# A nanobody against a Sporolactobacillus DUF771 protein

The surface this nanobody covers is built from helices and adjoining loops, with aromatic and aliphatic side chains lying among charged ones. It belongs to a DUF771 domain-containing protein from Sporolactobacillus, and the sequence shown may be just one domain.

Target sequence: MEQDKTFWNFKDLEQHTGYKYLWLTRNILFRPEWRKKLDADNGGPVFYPRRPGQRWKFIAEPMEQFLKDNFKDLFREAG

Starting nanobody: QVQLVESGGALVQPGGSLRLSCAASGFTISDYLTRWYRQAPGKEREWVAGMLASGRITSYEDSVKGRFTISRDDARNTVYLQMNSLKPEDTAVYYCNVFGSDSYWGQGTQVTVSS

The predicted pose of the binder on its target:
Amino acid sequence: MEQDKTFWNFKDLEQHTGYKYLWLTRNILFRPEWRKKLDADNGGPVFYPRRPGQRWKFIAEPMEQFLKDNFKDLFREAG
Amino acid sequence: QVQLVESGGALVQPGGSLRLSCAASGFTISDYLTRWYRQAPGKEREWVAGMLASGRITSYEDSVKGRFTISRDDARNTVYLQMNSLKPEDTAVYYCNVFGSDSYWGQGTQVTVSS
Repeated sequence: MEQDKTFWNFKDLEQHTGYKYLWLTRNILFRPEWRKKLDADNGGPVFYPRRPGQRWKFIAEPMEQFLKDNFKDLFREAG
Repeated sequence: QVQLVESGGALVQPGGSLRLSCAASGFTISDYLTRWYRQAPGKEREWVAGMLASGRITSYEDSVKGRFTISRDDARNTVYLQMNSLKPEDTAVYYCNVFGSDSYWGQGTQVTVSS
């Protein structure tokens, strides 16, 4: 069993998904149609860094649920 | 050189169980998002289940939740679909799919649920 956390850092997100920073940011976190929905400022599970040095933070349970709910849309076909 | 081979499809009675396998060669399956799809005659291919590269996050189409389980054996480079409580409407050719720089499909394995 994985250690349960209320919040994930970016390393936790990488471990739970199996992807690294560039893939996760390109395909999920900065996808235009998802950005506002994911942003904690709009009630989503993602605290996007706003300043240099500020770290990513994720609310674990709703982040995992978002990945499950949008699973079939998680990838883009290459060109 | 990249290849996916599905196996395990069979004729089974309603209420029965099957385990499908998707063996990958030419790449490491745990680096990718993996999915199962199915296609019944005359219908479009539909998504059934998926697993993120970590193997920790899985998701299922509503009609199979609680009955089907996706899993993976990294040592064998193989993804599985355990199908329990099978129904006639589960009859289809089942395909595994891998997302990466290209999308790869296996040739499919026939599952038939009939009395």

All structures here are computed, as is every verdict on whether binding rises, falls or holds. Residues are numbered sequentially along each chain, with no antibody numbering scheme. Each trial makes one or more swaps in the incumbent, the best binder up to that point.

## CDR2 and the CDR3 edge

What does Met51→Ile + Ser59→Leu do to affinity for the target? It lowers predicted affinity sharply. In CDR2, Met51 only grazes the target's Phe71, while Ser59 rests against that ring and hydrogen-bonds to the backbone of the target's Lys68. Leucine has no hydroxyl for such a bond, but the variant cannot be placed reliably, and neither swap can be blamed alone.

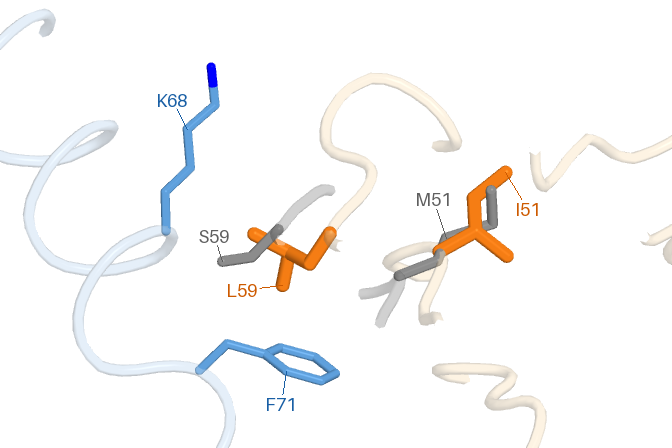
Met51→Ile + Ser59→Leu near the target's Lys68 and Phe71, with old side chains gray, new ones orange and target residues blue. Dashes in these pictures mark polar contacts in a single prediction; some don't hold up in repeat predictions, and the text doesn't count them.

If Ser103→Asp were adopted, would it be worth keeping? Not especially; predicted binding barely changes. Ser103 in CDR3 has no lasting contact, and aspartate merely brushes the target's Ala78. The binder shifts, gaining a hydrogen bond from Arg35 to the backbone of the target's Phe75 but losing one between Ser54 and the target's Thr17.

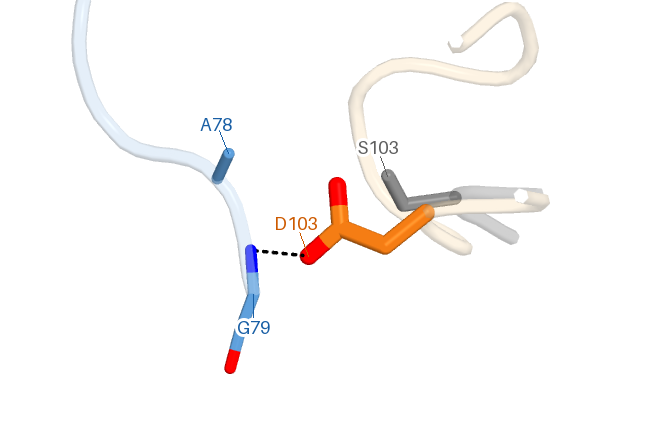
Ser103→Asp near the target's Ala78 and Gly79, with the old binder laid onto the new pose.

Does Ser54→Lys give better affinity than the incumbent has? No, the predictions are about equal. Ser54 in CDR2 hydrogen-bonds to the backbone of the target's His16 and Thr17. In a shifted pose, lysine lies against His16 and pairs with it backbone to backbone, apparently exchanging one set of contacts for a comparable one.

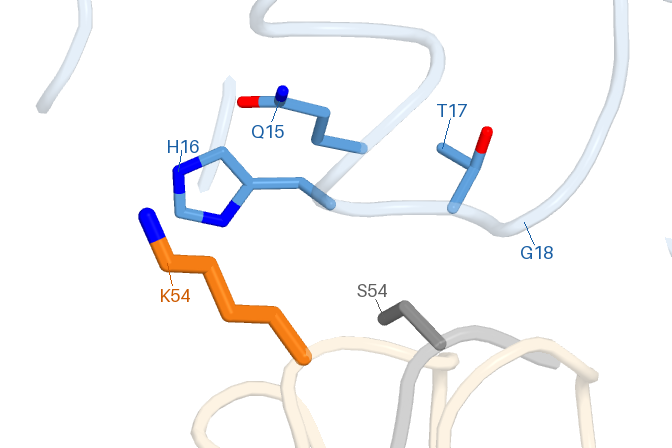
Ser54→Lys beside the target's Gln15, His16, Thr17 and Gly18.

Does Gly50→Glu + Ser59→Arg damage binding? It does; predicted binding suffers badly, and no trustworthy complex emerges. Gly50 in CDR2 sits just at the target's Phe71, where a glutamate could bury a charge against a hydrophobic ring. Arginine also replaces Ser59's small hydroxyl group with a long cation near the target's Lys68. Either could be costly.

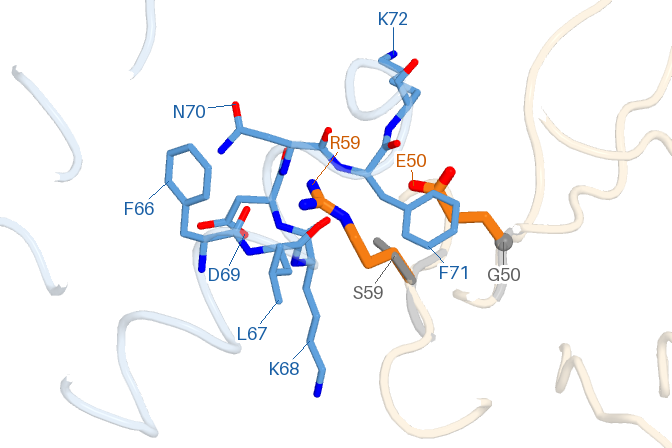
Gly50→Glu + Ser59→Arg laid onto the earlier pose, beside the target's stretch from Phe66 to Lys72.

What's the likely effect of Ser59→Phe? Likely no real change in binding. The serine's bond to the target's Lys68 disappears, and the new ring leans on the target's Phe71 and Lys72 as the binder shifts. That hydrogen bond thus seems replaceable, and bulk alone is no obstacle at position 59.

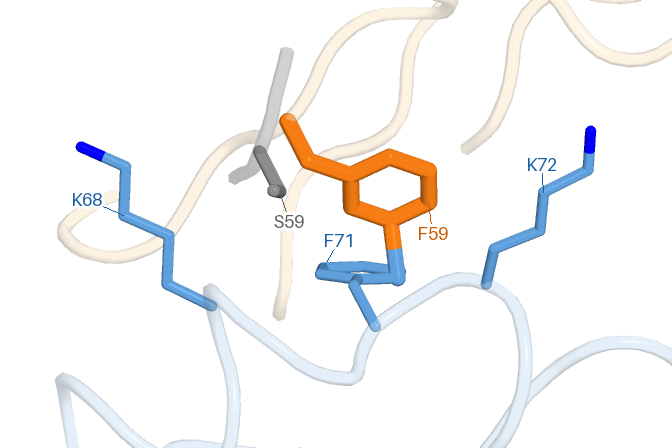
Ser59→Phe with the target's Lys68, Phe71 and Lys72.

## Around the target's Phe71

Say we engineer Thr34→Tyr + Gly50→Leu into the binder: gain, loss, or no real change? A large predicted loss. Thr34 in CDR1 and Gly50 both make only glancing contact with the target's Phe71. The variant has no dependable placement, so crowding by the two larger side chains is a guess, and their effects cannot be separated.

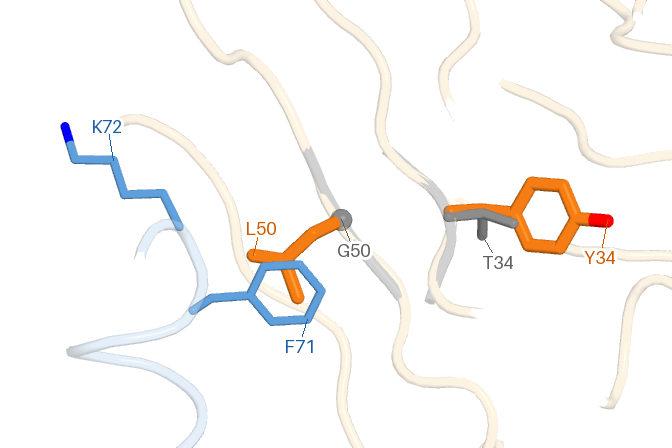
Thr34→Tyr + Gly50→Leu laid onto the earlier pose, near the target's Phe71 and Lys72.

What does Arg35→Tyr + Ser103→Gln do to affinity? Nothing meaningful; computed affinity holds steady. Arg35 in CDR1 only skims the target's Phe71, whereas tyrosine lies against it and hydrogen-bonds to the backbone of Phe75. Gln103 brushes the target's Glu77 and Ala78. The pose moves and Ser54 loses its hold on the target's Thr17, perhaps offsetting the additions.

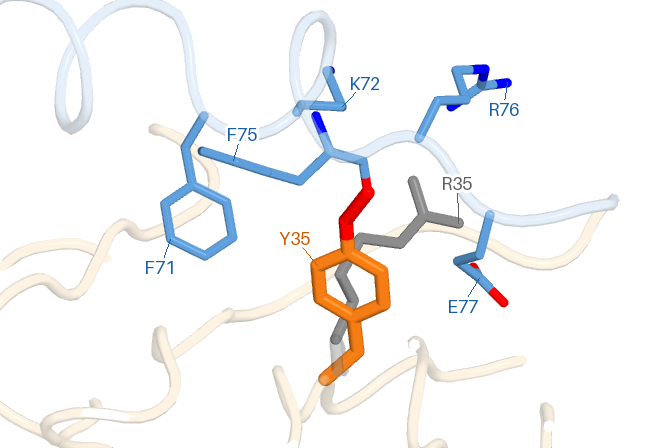
Arg35→Tyr among the target's Phe71, Lys72, Phe75, Arg76 and Glu77.

If Gly50→Tyr were adopted, would it be worth keeping? No, predicted binding declines steeply, and the model finds no convincing fit. Here the swap at position 50 stands alone. Glycine's lack of a side chain probably leaves room for the target's Phe71, which would also fit the results with glutamate and leucine.

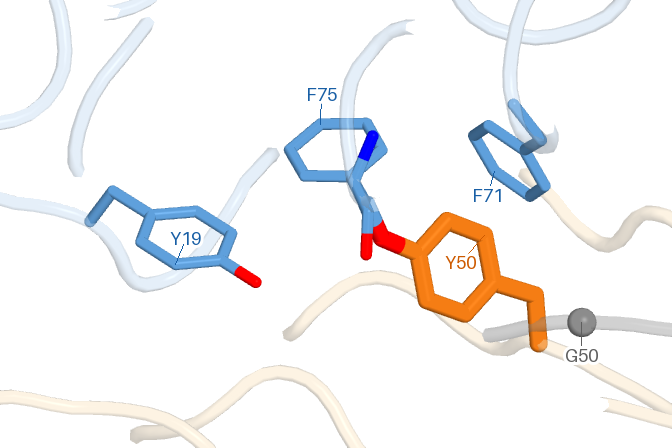
Gly50→Tyr with the target's Tyr19, Phe71 and Phe75.

Does Arg35→Ala + Ile57→Phe give better affinity than the incumbent has? No, far poorer predicted affinity, with no credible pose. Ile57 in CDR2 nestles among the target's His16, Glu64 and Leu67, where a rigid ring may fit badly. Alanine also removes Arg35's reach toward the target, so the cause remains open.

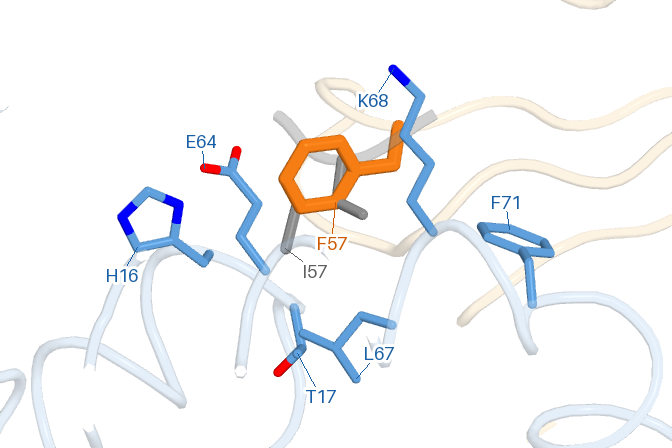
Ile57→Phe among the target's His16, Thr17, Glu64, Leu67, Lys68 and Phe71.

## The loops facing His16 to Tyr19 of the target

Does Ser54→Asp damage binding? It doesn't; predicted binding improves greatly, and this variant becomes the incumbent. Where serine bonded to the target's backbone at His16 and Thr17, aspartate concentrates on His16, with a backbone pairing, a further hydrogen bond and close side-chain contact. Lysine made that backbone pairing without benefit, so the short carboxylate, a good partner for histidine, plausibly makes the difference.

Elsewhere, the binder's Leu33 now meets the target's Tyr19, Leu52 leaves Tyr19 and gains Leu67, and Arg35 bonds to the backbone of the target's Phe75.

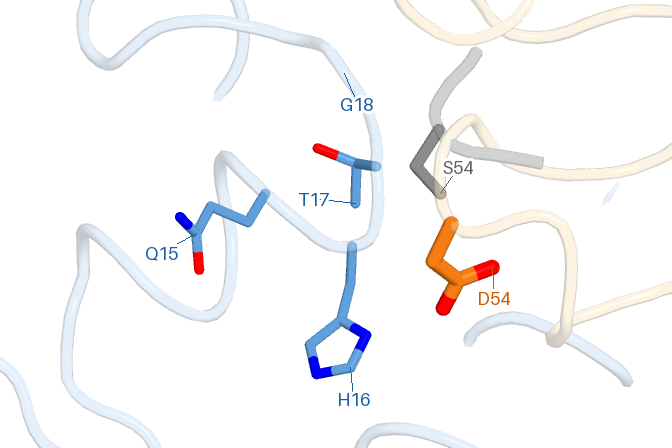
Ser54→Asp beside the target's Gln15, His16, Thr17 and Gly18.

What's the likely effect of Phe99→Val + Ser103→His? Likely no real change in binding. In the incumbent, Phe99 of CDR3 lies against the target's Tyr19 and Trp23 and bonds to Tyr19 through backbone. Valine keeps only a faint touch on Tyr19, and His103 just reaches the target's Ala78. The aromatic contact appears dispensable, though the contacts don't show why.

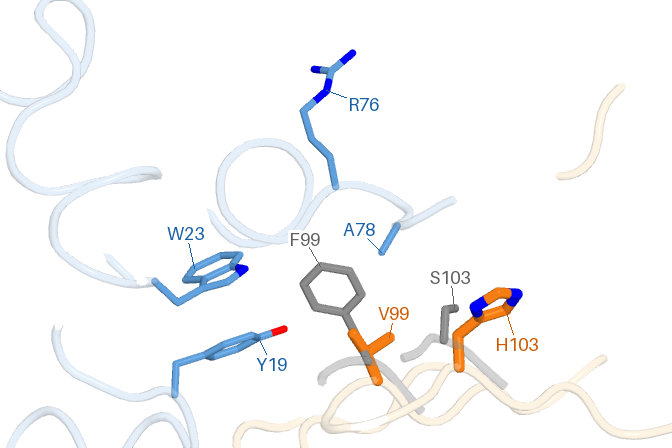
Phe99→Val + Ser103→His with the target's Tyr19, Trp23, Arg76 and Ala78.

Say we engineer Asp31→Asn + Ala53→Leu into the binder: gain, loss, or no real change? A large loss is predicted. Position 31 in CDR1 gives up its slight touch on the target's Gly18. Leu53 keeps alanine's backbone bond to the target's His16 and now presses on Gly18. Meanwhile Asp54 loses its backbone pairing with His16, and Leu33 and Phe99 lose contacts with the target's Tyr19. Leucine may wedge the loop away, although neither swap is isolated.

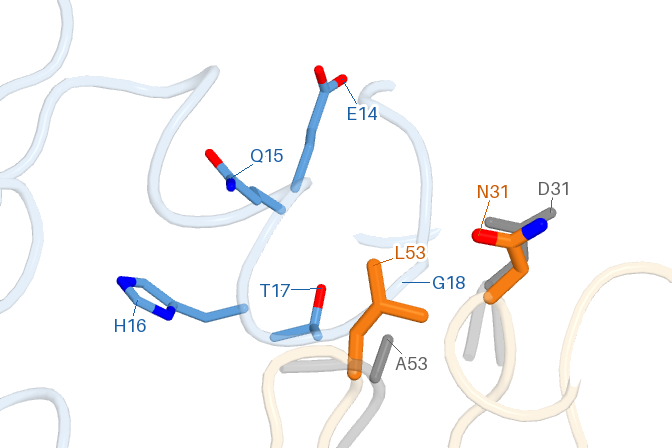
Asp31→Asn + Ala53→Leu with the target's stretch from Glu14 to Gly18.

What does Leu52→Asn do to affinity? It lowers predicted affinity drastically, leaving the binder without a reliable position. Leu52 in CDR2 sits among the target's Thr17, Leu67, Phe71 and Phe75. Asparagine is similar in size but polar, which suggests that this largely hydrophobic hollow needs a nonpolar occupant.

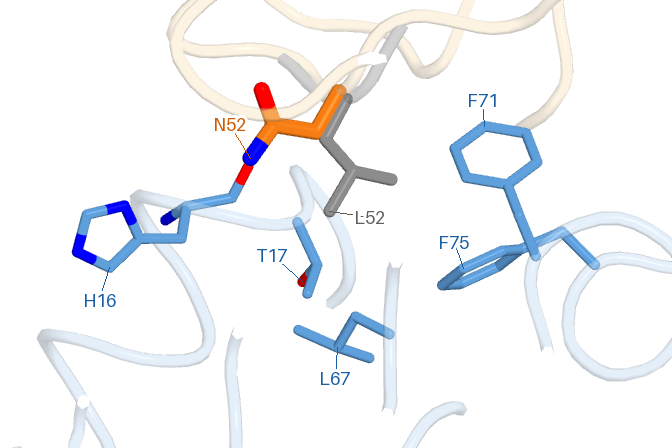
Leu52→Asn laid onto the earlier pose, among the target's His16, Thr17, Leu67, Phe71 and Phe75.

If Arg56→Tyr were adopted, would it be worth keeping? Not especially; computed binding is much the same. Arg56 in CDR2 only flanks the target's His16 and Glu64, and tyrosine holds no consistent contact. The positive charge seems to contribute little in this incumbent.

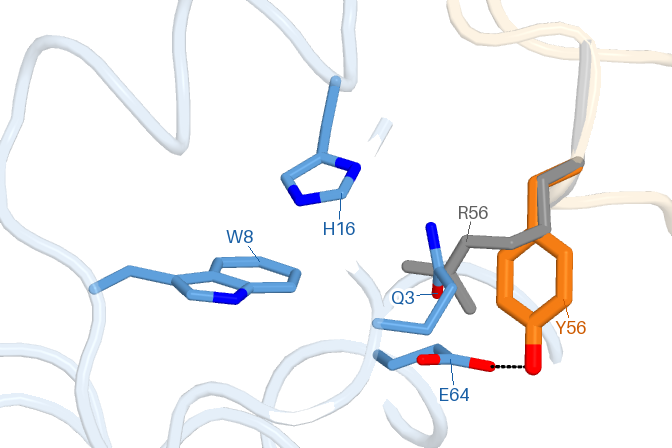
Arg56→Tyr with the target's Gln3, Trp8, His16 and Glu64.

Does Asp31→Ser give better affinity than the incumbent has? No, about equal predicted affinity. Both side chains just graze the target's Gly18. Since this acid can go without penalty, Ala53→Leu looks the likelier cause of the earlier paired loss, though serine is not asparagine.

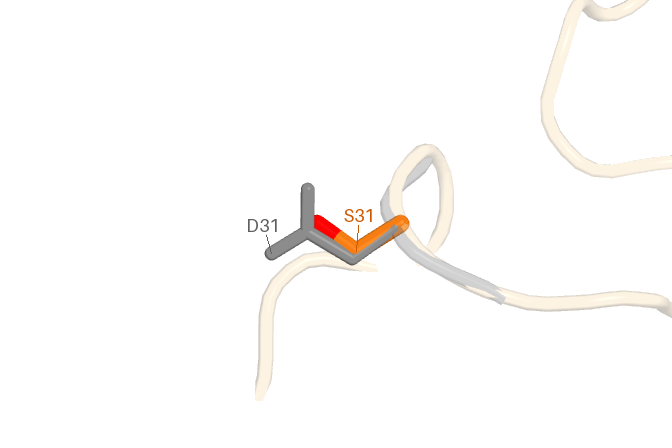
Asp31→Ser, with no target residue close enough to be drawn.

## Along the target's helix and tail

Does Ser59→Asn + Phe99→Val damage binding? It doesn't; predicted binding improves, and both swaps join Asp54 in the new incumbent. Asn59 preserves the bond to the backbone of the target's Lys68 and the contact with Phe71. Position 99 leaves the target's Tyr19 and Trp23 for Gly79, at the end of its tail.

The binder's Trp47 also gains the target's Arg76, Ile57 gains Phe71, and Ala53 adds a backbone bond to Thr17, while a few contacts lapse, including Leu52's with the target's Leu67. Val99 brought no gain alongside His103, but neither of the present swaps is tested alone, so credit stays with the pair.

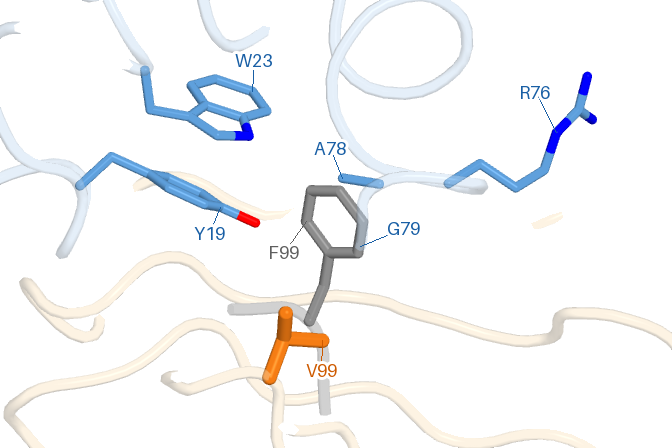
Phe99→Val with the target's Tyr19, Trp23, Arg76, Ala78 and Gly79.

What's the likely effect of Gly50→Ser + Asp54→Glu? Likely a severe loss in binding, with no well-defined complex. Glutamate keeps the charge but adds a carbon, which could spoil the fit to the target's His16. Yet position 54 accommodated a long lysine, while every variant lacking Gly50 has fared badly, so even serine may be too much beside the target's Phe71.

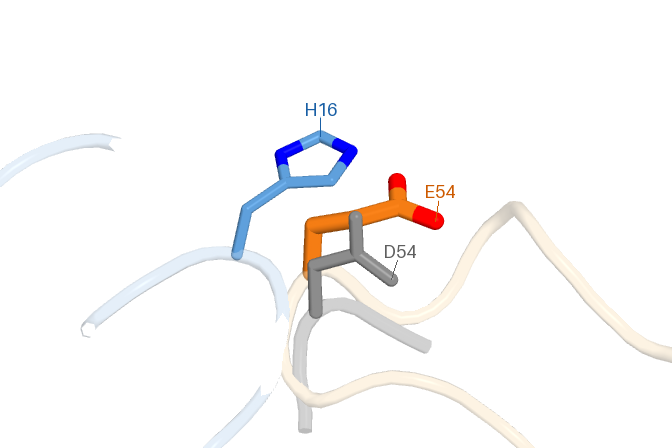
Asp54→Glu beside the target's His16.

Say we engineer Leu52→Gly + Ile57→Met into the binder: gain, loss, or no real change? A heavy predicted loss, and the pose becomes uncertain. Glycine removes the side chain that meets the target's Thr17, Phe71 and Phe75. Flexible methionine replaces a branched residue fitted against the target's Glu64, Leu67, Lys68 and Phe71. The asparagine result makes losing Leu52 a sufficient explanation, but methionine's share is unknown.

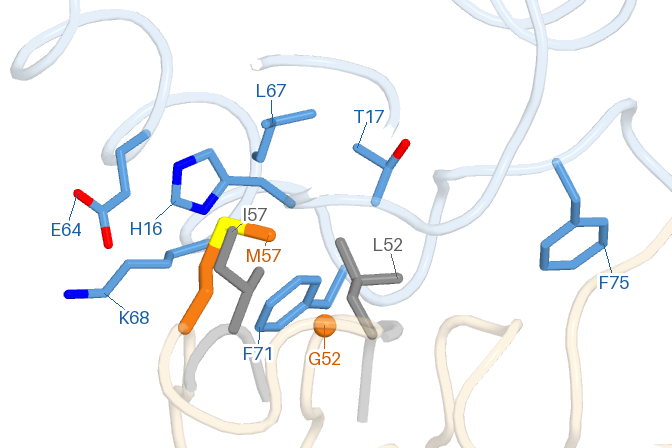
Leu52→Gly + Ile57→Met among the target's His16, Thr17, Glu64, Leu67, Lys68, Phe71 and Phe75.

## The whole interface

The best design carries Ser54→Asp + Ser59→Asn + Phe99→Val. It is predicted to bind far better than the starting nanobody, with a confidently modelled interface.

Its sequence: QVQLVESGGALVQPGGSLRLSCAASGFTISDYLTRWYRQAPGKEREWVAGMLADGRITNYEDSVKGRFTISRDDARNTVYLQMNSLKPEDTAVYYCNVVGSDSYWGQGTQVTVSS

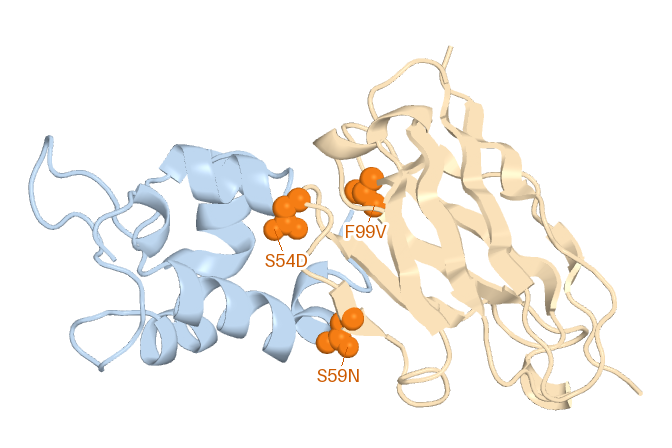
The final complex, with the target pale blue, the binder pale orange and the side chains that differ from the start as orange spheres.

The predictions favor a close, nonpolar fit around the target's Phe71 and Phe75, supplied by the binder's Leu33, Trp47, Leu52 and Ile57, with glycine at position 50. Of these, Leu52 and Gly50 have the most direct support. At the target's His16 and Thr17, they favor backbone pairing from a small Ala53 and a short acid at position 54, the clearest single gain.

Polar contacts line the rest. The binder's Asn59, favored together with Val99, bonds to the backbone of the target's Lys68, while Arg35 and Tyr37 hold the backbone of the target's tail. Salt bridges join the binder's Asp62 and Arg56 to the target's Lys72 and Glu64 respectively, although the binder's Lys65 puts a like charge near Lys72.

Binder positions 31, 56 and 103 look tolerant but offer little. The predictions argue against any side chain at 50 and a polar or missing one at 52, and, less certainly, against added bulk at 53 or replacing the isoleucine at 57.